The target is an ankyrin repeat protein from Vitrella brassicaformis.

Target sequence: MADEYEVVEALFKAAEKGECASVTQMIKTHGVAILDKRNDSGNTPFLAALDEVGAMQVMYDAYGPSILKQTDKLGRTAMHEAALLGKLAAVNQLLEWDPKLIDARDITDTAKRRTLTHRPLRAA

Starting antibody Fv, with heavy (HC) and light (LC) variable domains each numbered sequentially: VH: QVQLQESGPGLVKPSETLSLTCAVSGHSIDNRYHWGWIRQPPGRGLEWIGSIIATGISNTNPSLKSRATISVDTSKNQFSLKLNSVTAADTAVYYCARLDGGTGPIDYWGQGTLVTVSS VL: DIQLTQSPSFLSASVGDRVTIICRASQGIDDYLAWYQQKPGKAPKLLIYAADKLESGVPSRFSGSGSGTEFTLTISSLQPEDFATYYCQQGWTSLWTFGQGTKVEIK

In silico complex, binder last:
């Protein structure tokens, strides 16, 4: 229990800082299921790494495309959060993996709050 | 052109380790692609064994009960499969493969090599 | 893990027939499904990726459709070279799986 808490905390720090070798080693040691863990904010490591496309790539490669459906407490995916926060490198990487992510109806309940229009994602 | 070629012994005794290597030519093993192993018992369907990426993260089919180990040697541009404690049920044609990106299908297959497990 | 079930397992058809093969997934996989053709003694060959996208060099008589849990491969007018076994495969998770195959035979 305490050991798992320390590993998960270290994983979030590595993901947030883009320490790709550390993220890689933690996944190899603890298995891909560690990427389902959440921090105090309710984010997964992938959702916490939107400033660090390299770390996102490591996690995407290990977990598979279903990582794109992970959501925060508000039901927002990585694409929704990256678009809202203007993380252009993350947006570009996410669209390279799955071009359909530009459609707001692929993202959580935010599309329902904007029921009348699909807003284009902000470009650089 | 990208080519994948399996190599290794075609006959393995029961309880021993099946060991195969895939040599990749025409493309360097890099972070974009996944590198996989698939097998097909004679007259049967395809079974995914597992894959590896250039950083050494691998996934193996849990149905193989951790008997399968996949490794990569980027300096030799090769990746390998070891399958421990084989039985006759492991007799199959073994294919190595490349997957195009994390979402992509298998876009290149090796020719396949028959491995027979027989006493 | 995600199981893929193909229907039918065997199909007899004549040249010129329209052939339809179904792949059903045990859970939603969005459009992360591929189709392969395999002839005896050969490695499989990619036909369709992302459920409905035709691989370069594949004849236009092949098409794919579907999303979520049900997918279809269609051959609009079967040719002599199309008698083969067809497999679906999912790439939604890191554990990739295949359908059991559909053998298309000469009637």
């Amino acid at each position: 229990m305490a050991d798992e808490y320390e590993v998960v905390e270290a994983l979030f720090k590595a993901a947030e800082k883009g320490e790709c070798a550390s993220v890689t080693q933690m996944i190899k040691t603890h298995g891909v299921a560690i990427l389902d863990k959440r921090n105090d904010s309710g984010n997964t490591p992938f959702l916490a790494a939107l400033d660090e496309v390299g770390a996102m790539q490591v996690m995407y490669d290990a977990y598979g495309p279903s990582i794109l459906k992970q959501t925060d407490k508000l039901g927002r995916t990585a694409m929704h959060e990256a678009a809202l926060l203007g993380k252009l490198a993350a947006v570009n990487q996410l669209l390279e993996w799955d071009p359909k992510l530009i459609d707001a109806r692929d993202i959580t309940d935010t599309a329902k709050r904007r029921t009348l229009t699909h807003r284009p994602l902000r470009a650089a | 052109q990208v080519q994948l070629q399996e190599s290794g012994p075609g006959l393995v005794k029961p309880s021993e380790t099946l060991s195969l290597t895939c040599a990749v030519s025409g493309h360097s093993i890099d972070n974009r692609y996944h590198w996989g192993w698939i097998r097909q018992p004679p007259g049967r369907g395809l079974e995914w064994i597992g894959s590896i990426i250039a950083t050494g993260i691998s996934n193996t089919n849990p149905s193989l009960k951790s008997r399968a180990t996949i490794s990569v040697d980027t300096s030799k541009n090769q990746f390998s499969l070891k399958l421990n404690s084989v039985t006759a049920a492991d007799t199959a044609v073994y294919y190595c493969a490349r997957l195009d990106g994390g979402t992509g299908p298998i876009d290149y297959w090796g020719q396949g090599t028959l491995v027979t497990v027989s006493s | 893990d995600i199981q893929l079930t193909q229907s039918p397992s065997f199909l007899s058809a004549s040249v010129g027939d329209r052939v339809t093969i179904i792949c059903r997934a045990s859970q939603g996989i969005d459009d992360y499904l591929a189709w392969y053709q395999q002839k005896p003694g050969k490695a499989p060959k990619l036909l369709i990726y992302a459920a409905d996208k035709l691989e370069s060099g594949v004849p236009s008589r092949f098409s794919g459709s579907g999303s979520g849990t049900e997918f279809t491969l269609t051959i609009s007018s079967l040719q002599p070279e199309d008698f083969a076994t067809y497999y679906c495969q999912q790439g939604w998770t890191s554990l990739w799986t295949f359908g059991q195959g559909t053998k298309v035979e000469i009637k």

All structures here are computed, and every gain or loss in binding is a prediction from the modelled interface, not a measurement.

The first variant changes P to R at HC position 105, in CDR-H3, where the proline makes no lasting contact with the target. Predicted engagement improves relative to the starting design, and this variant becomes the parent sequence. The arginine makes no lasting contact either, but the antibody settles into a different position. HC H34 trades packing against target D61 for a hydrogen bond to its backbone, HC I53 meets target A62, and HC T55 meets target T24, while LC Y32 loses its hydrogen bond to target D98. The benefit is probably indirect: replacing a proline, which restricts the backbone, may let the loop and its neighbors sit differently.

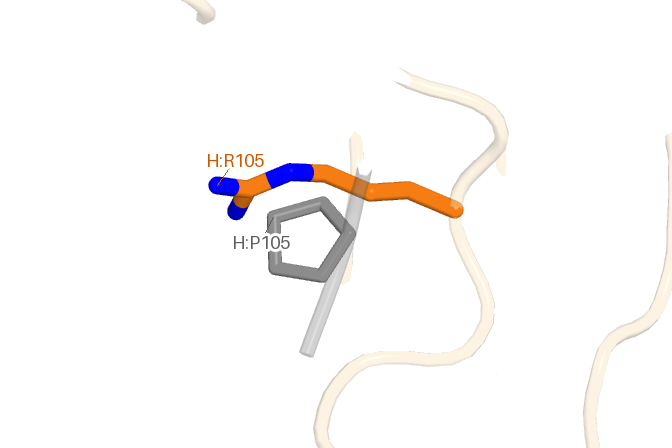
P to R at HC position 105, with the old side chain gray, the new one orange, and no target residue (blue in the close-ups) near enough to be drawn. Throughout, dashed lines are the polar contacts of just the one model drawn; only those that persist from model to model count as bonds in the text.

Next, I to R at HC position 53 is combined with W to I at LC position 92. The isoleucine, in CDR-H2, rests against target D61 and A62. The tryptophan, in CDR-L3, lies against target P65, S66 and K69 and hydrogen-bonds to S66 through its backbone. The binder ends up with far worse predicted binding, and the parent stays. No reliable bound arrangement emerges, so there are no new contacts to read. Losing a broad aromatic surface could be costly, as could forcing a long, charged side chain into a snug site, but this pair cannot separate the two.

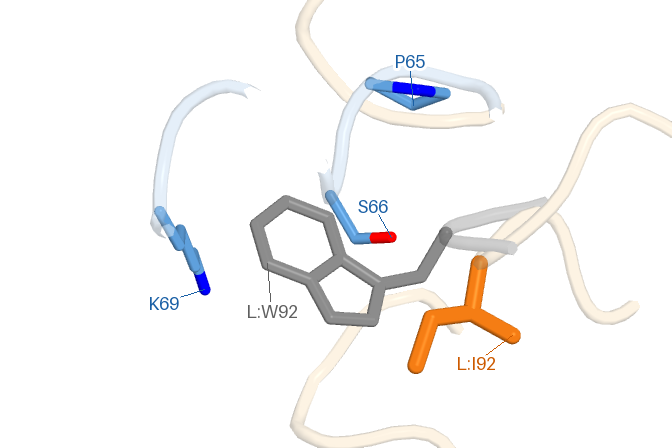
W to I at LC position 92, with target P65, S66 and K69.

At LC position 91, a glycine that only grazes target P65 is changed to I. Predicted affinity slips, and the change is dropped. The isoleucine makes no more of P65 than the glycine does, and nearby LC S94 gains packing against target Y63. These contacts do not explain the loss. One possibility is that a branched side chain strains a stretch of CDR-L3 suited to glycine.

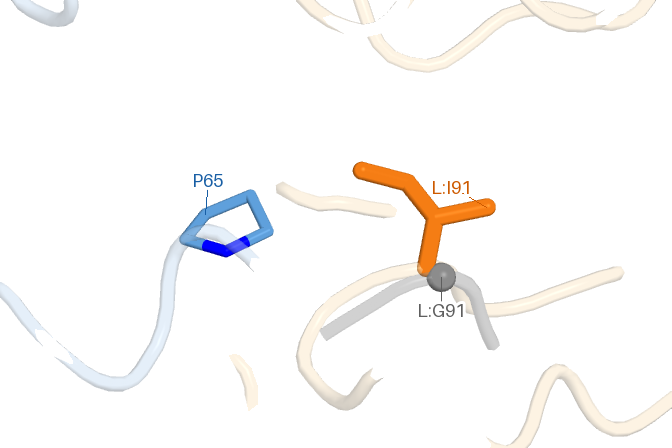
G to I at LC position 91, with target P65.

Another glycine, at HC position 102 in CDR-H3, lightly brushes target Y60 and is changed to N. Of the parent and the variant, the better predicted binder is the variant, which becomes the new parent. The asparagine forms a hydrogen bond to Y60. The likely lesson is that this position has room for a side chain, which can reach target surface that glycine leaves unused.

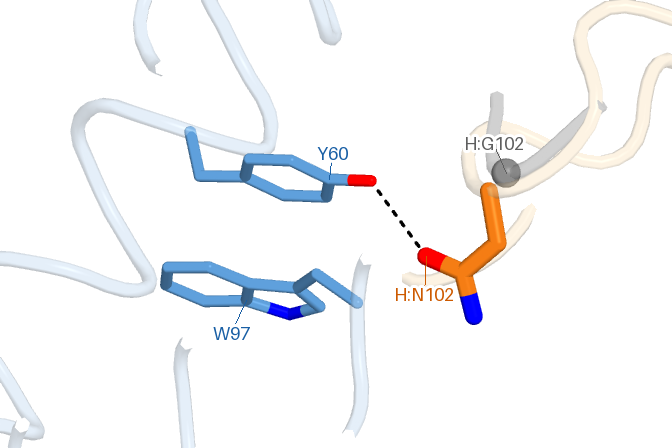
G to N at HC position 102, with target Y60 and W97.

Three changes now come together in CDR-H2: I to G at HC position 53, T to L at 55, and I to F at 57. In the parent, I53 sits against target D61, T55 against target T24, and I57 against target T24, I27, K28 and A62. The combination makes for a far worse binder in the prediction and is discarded. The model finds no dependable placement for the antibody. Removing one side chain while enlarging two others plausibly spoils the loop's fit against the target's helices, though no single change can be blamed.

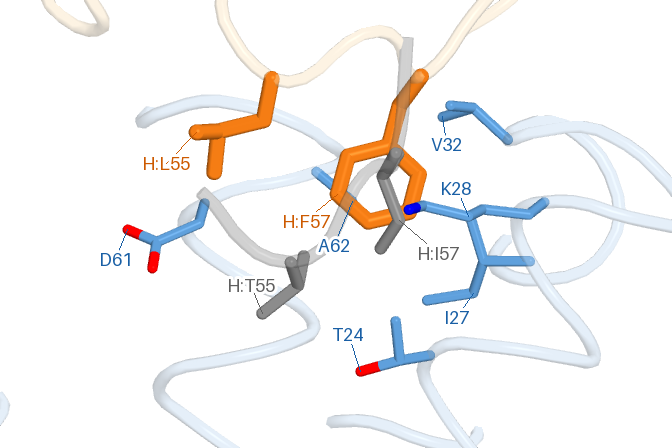
I to F at HC position 57 and T to L at HC position 55, with target T24, I27, K28, V32, D61 and A62.

The next variant changes S to G at LC position 94, where the serine lies at the fringe of target V32, A62 and Y63. Computed engagement is comparable to that of the parent, which is retained. The glycine forms a backbone-to-backbone hydrogen bond with Y63, as the serine does in the starting design. Such a bond needs no side chain, which may be why the serine's is dispensable.

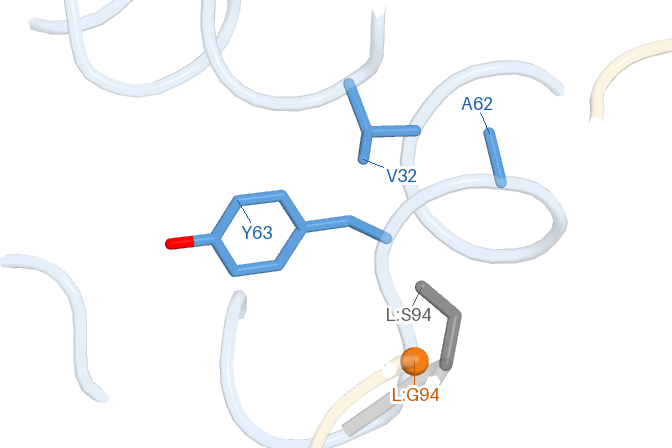
S to G at LC position 94, with target V32, A62 and Y63.

The same S to G at LC position 94 is now joined by N to G at HC position 59 and N to S at HC position 102. In the parent, LC S94 skims target V32, A62 and Y63, HC N59 skims V32 and A62, and HC N102 hydrogen-bonds to target Y60. This time the binder is predicted to bind far worse, and none of the changes is kept. LC G94 again bonds to the Y63 backbone, but HC G59 has no stable contact and HC S102 only brushes target Y60 and W97. The antibody also moves, and LC D30 loses its salt bridge to target K100. Since the LC change is tolerated alone, suspicion falls on shortening one or both HC side chains, or on the combination.

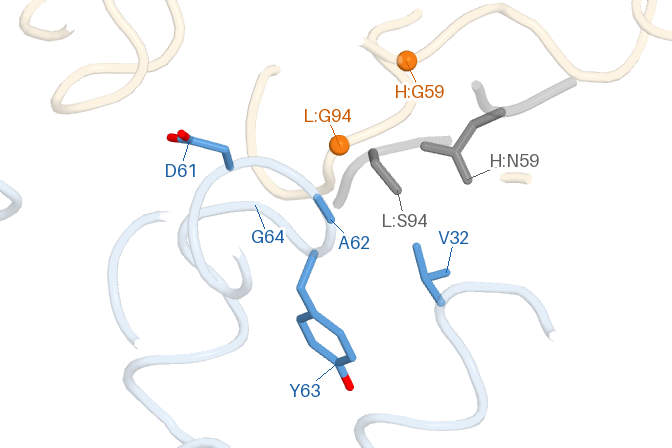
S to G at LC position 94 and N to G at HC position 59, with target V32, D61, A62, Y63 and G64.

Position 53 is then changed in both chains: I to L in the HC, and K to R in the LC. The HC isoleucine rests on target D61, while the LC lysine, in CDR-L2, has no persistent target contact. Predicted affinity climbs, and both changes enter the parent sequence. The leucine packs against both D61 and A62, and the arginine stays out of contact. Leucine keeps the size and nonpolar character of isoleucine but branches farther from the backbone, which may suit this site better. It is the more obvious explanation, although neither change is tested alone.

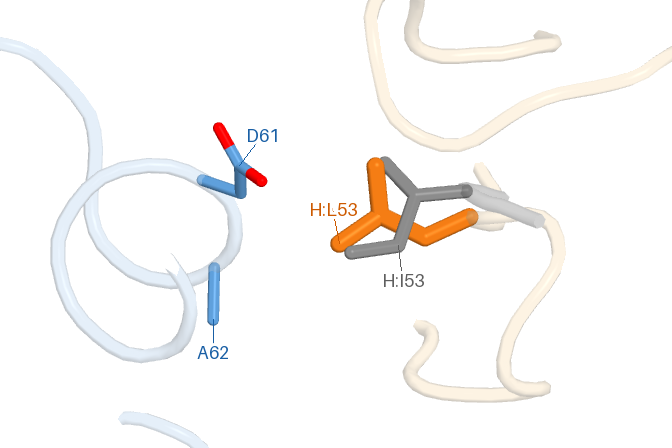
I to L at HC position 53, with target D61 and A62.

Next come G to A at HC position 56 and T to I at LC position 93. The glycine is marginally in touch with target K28, and the threonine with target Y63 and S66. Between this variant and the parent, the prediction favors the parent, which stays. The alanine still only grazes K28, and the isoleucine grazes S66 but no longer Y63. Such small differences do not account for the decline. Either change might disturb the shape of a loop whose neighboring residues make important contacts.

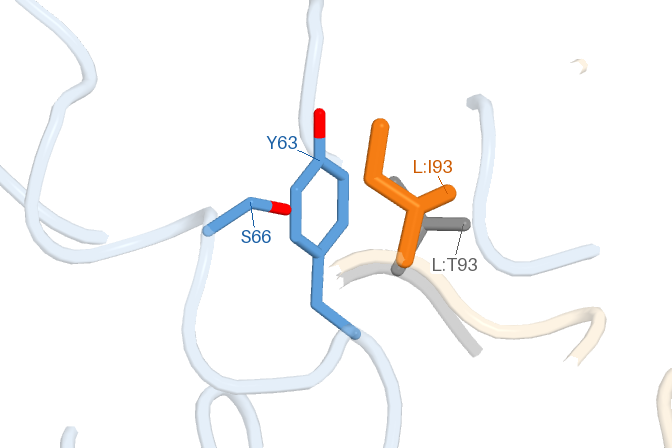
T to I at LC position 93, with target Y63 and S66.

LC position 92 is now changed alone, from W to Y. The tryptophan covers target P65, S66 and K69 and makes backbone hydrogen bonds with S66. The change leaves an essentially unchanged binder in the model, so the parent keeps W. Tyrosine covers the same residues and preserves the backbone-to-backbone bond, although an additional bond to S66 is lost. A flat aromatic face seems to serve here, without any need for tryptophan's larger ring system.

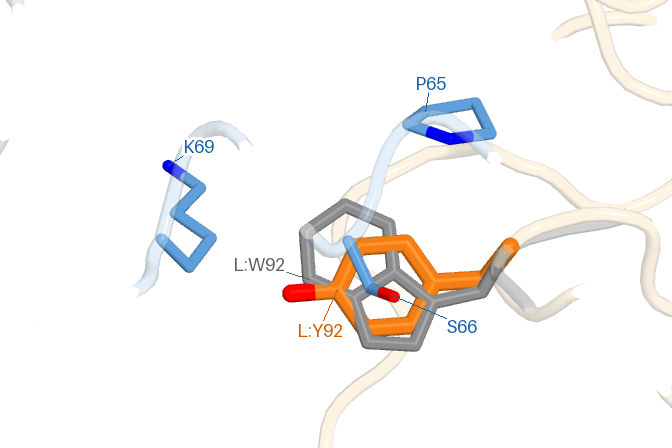
W to Y at LC position 92, with target P65, S66 and K69.

In CDR-L1, Y to H at LC position 32 replaces a ring that leans on target P65. Predicted engagement is on a par with the parent, and the change is not adopted. Histidine leans on P65 too. Aromatic rings commonly pack well against proline, and the smaller ring appears to be enough.

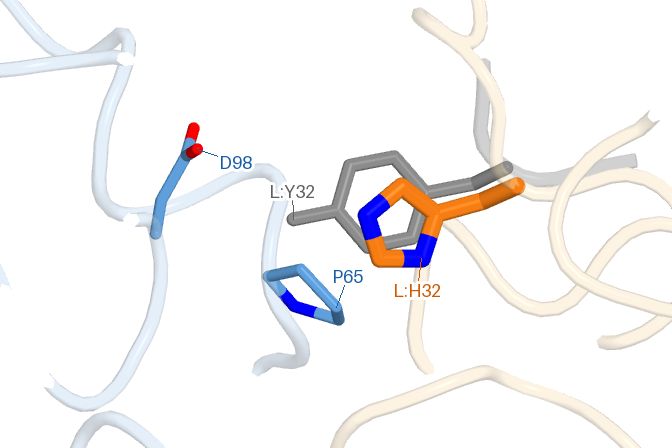
Y to H at LC position 32, with target P65 and D98.

In CDR-H1, N to P at HC position 31 replaces a residue in only glancing contact with target D61. The binder is expected to bind about as well as before, and the parent stands. Proline has the same faint contact, suggesting that this peripheral site asks little of its side chain and can accept a more rigid backbone.

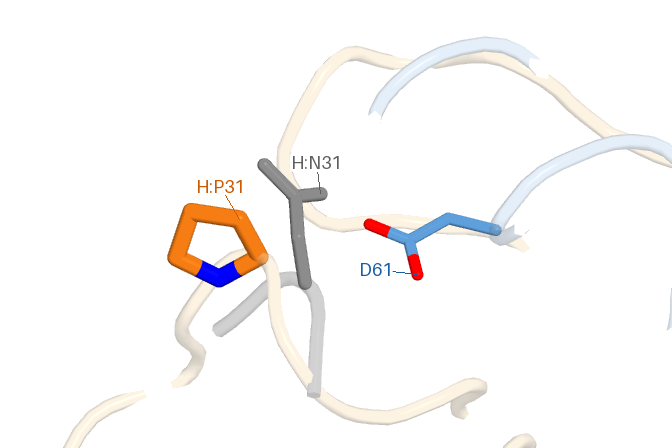
N to P at HC position 31, with target D61.

The next variant combines S to A at HC position 58, N to L at HC position 102, and T to Y at HC position 103. In the current parent, S58 and T103 have no sustained target contact, and N102 now only brushes target Y60 and W97. Modelled affinity rises, and all three changes are carried forward. A58 remains out of contact, but L102 packs against W97 and Y103 reaches target A123. Larger side chains on CDR-H3 probably help by covering more nonpolar surface, though the credit cannot be divided among the changes. Read alongside the earlier asparagine result, this suggests that reaching the target from position 102 matters more than a particular hydrogen bond.

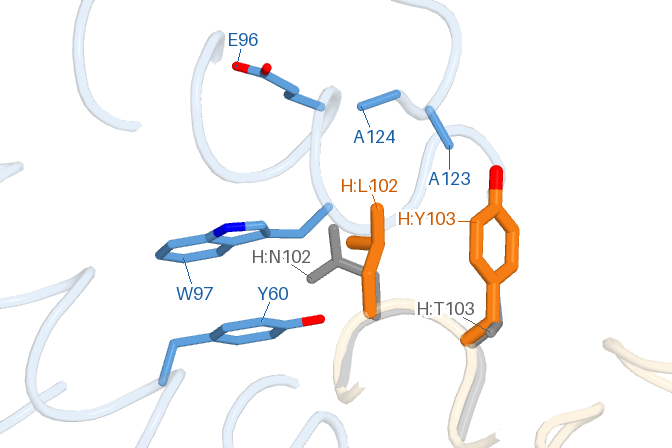
N to L at HC position 102 and T to Y at HC position 103, with target Y60, E96, W97, A123 and A124.

HC position 31, where the asparagine still just grazes target D61, is changed to D. Neither the variant nor the parent is clearly the better predicted binder, so the parent is kept. The aspartate grazes D61 in the same way, and elsewhere LC Y32 regains a hydrogen bond to target D98. Two acidic residues might be expected to repel, but the contact is probably too slight to matter.

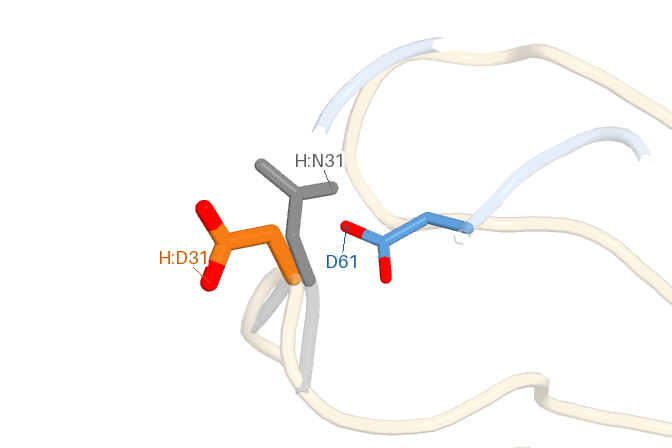
N to D at HC position 31, with target D61.

The best design overall carries L53, A58, L102, Y103 and R105 in the HC and R53 in the LC. It is predicted to bind far better than the starting design, with a confidently modelled interface.

Final sequence: VH: QVQLQESGPGLVKPSETLSLTCAVSGHSIDNRYHWGWIRQPPGRGLEWIGSILATGIANTNPSLKSRATISVDTSKNQFSLKLNSVTAADTAVYYCARLDGLYGRIDYWGQGTLVTVSS VL: DIQLTQSPSFLSASVGDRVTIICRASQGIDDYLAWYQQKPGKAPKLLIYAADRLESGVPSRFSGSGSGTEFTLTISSLQPEDFATYYCQQGWTSLWTFGQGTKVEIK

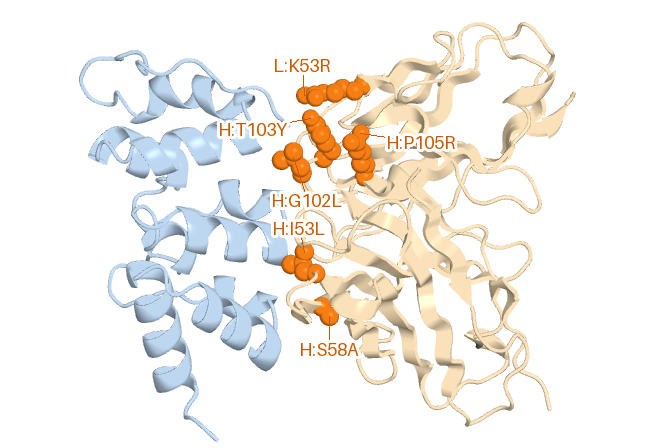
The whole final complex, with the target pale blue, the binder pale orange, and side chains that differ from the start as orange spheres.

For this target, the predictions favor close-fitting side chains in CDR-H2: HC L53 against target D61, HC T55 against target T24, and HC I57 against target T24, I27, K28 and A62. In CDR-H3 they favor larger, mostly nonpolar residues, with HC L102 on target W97 and HC Y103 on target A123, and arginine over proline at HC position 105. Rings suit the surface around target P65, with W or Y at LC position 92 and Y or H at LC position 32. The target's backbone supplies hydrogen bonds, at D61 to HC H34, at A62 to HC N59, at Y63 to LC S94, and at S66 to LC W92. Acidic LC D30 and D31 pair with target K100, although D30 also lies near the like charge of target D98. HC position 31 and LC position 94 tolerate the single changes tried.

The predictions disfavor isoleucine at LC position 91 and wholesale resizing of the CDR-H2 contact residues. They also argue against three pairings, each seen only in combination: arginine at HC 53 with isoleucine at LC 92, shortened side chains at HC 59 and 102 (tried alongside glycine at LC 94), and alanine at HC 56 with isoleucine at LC 93.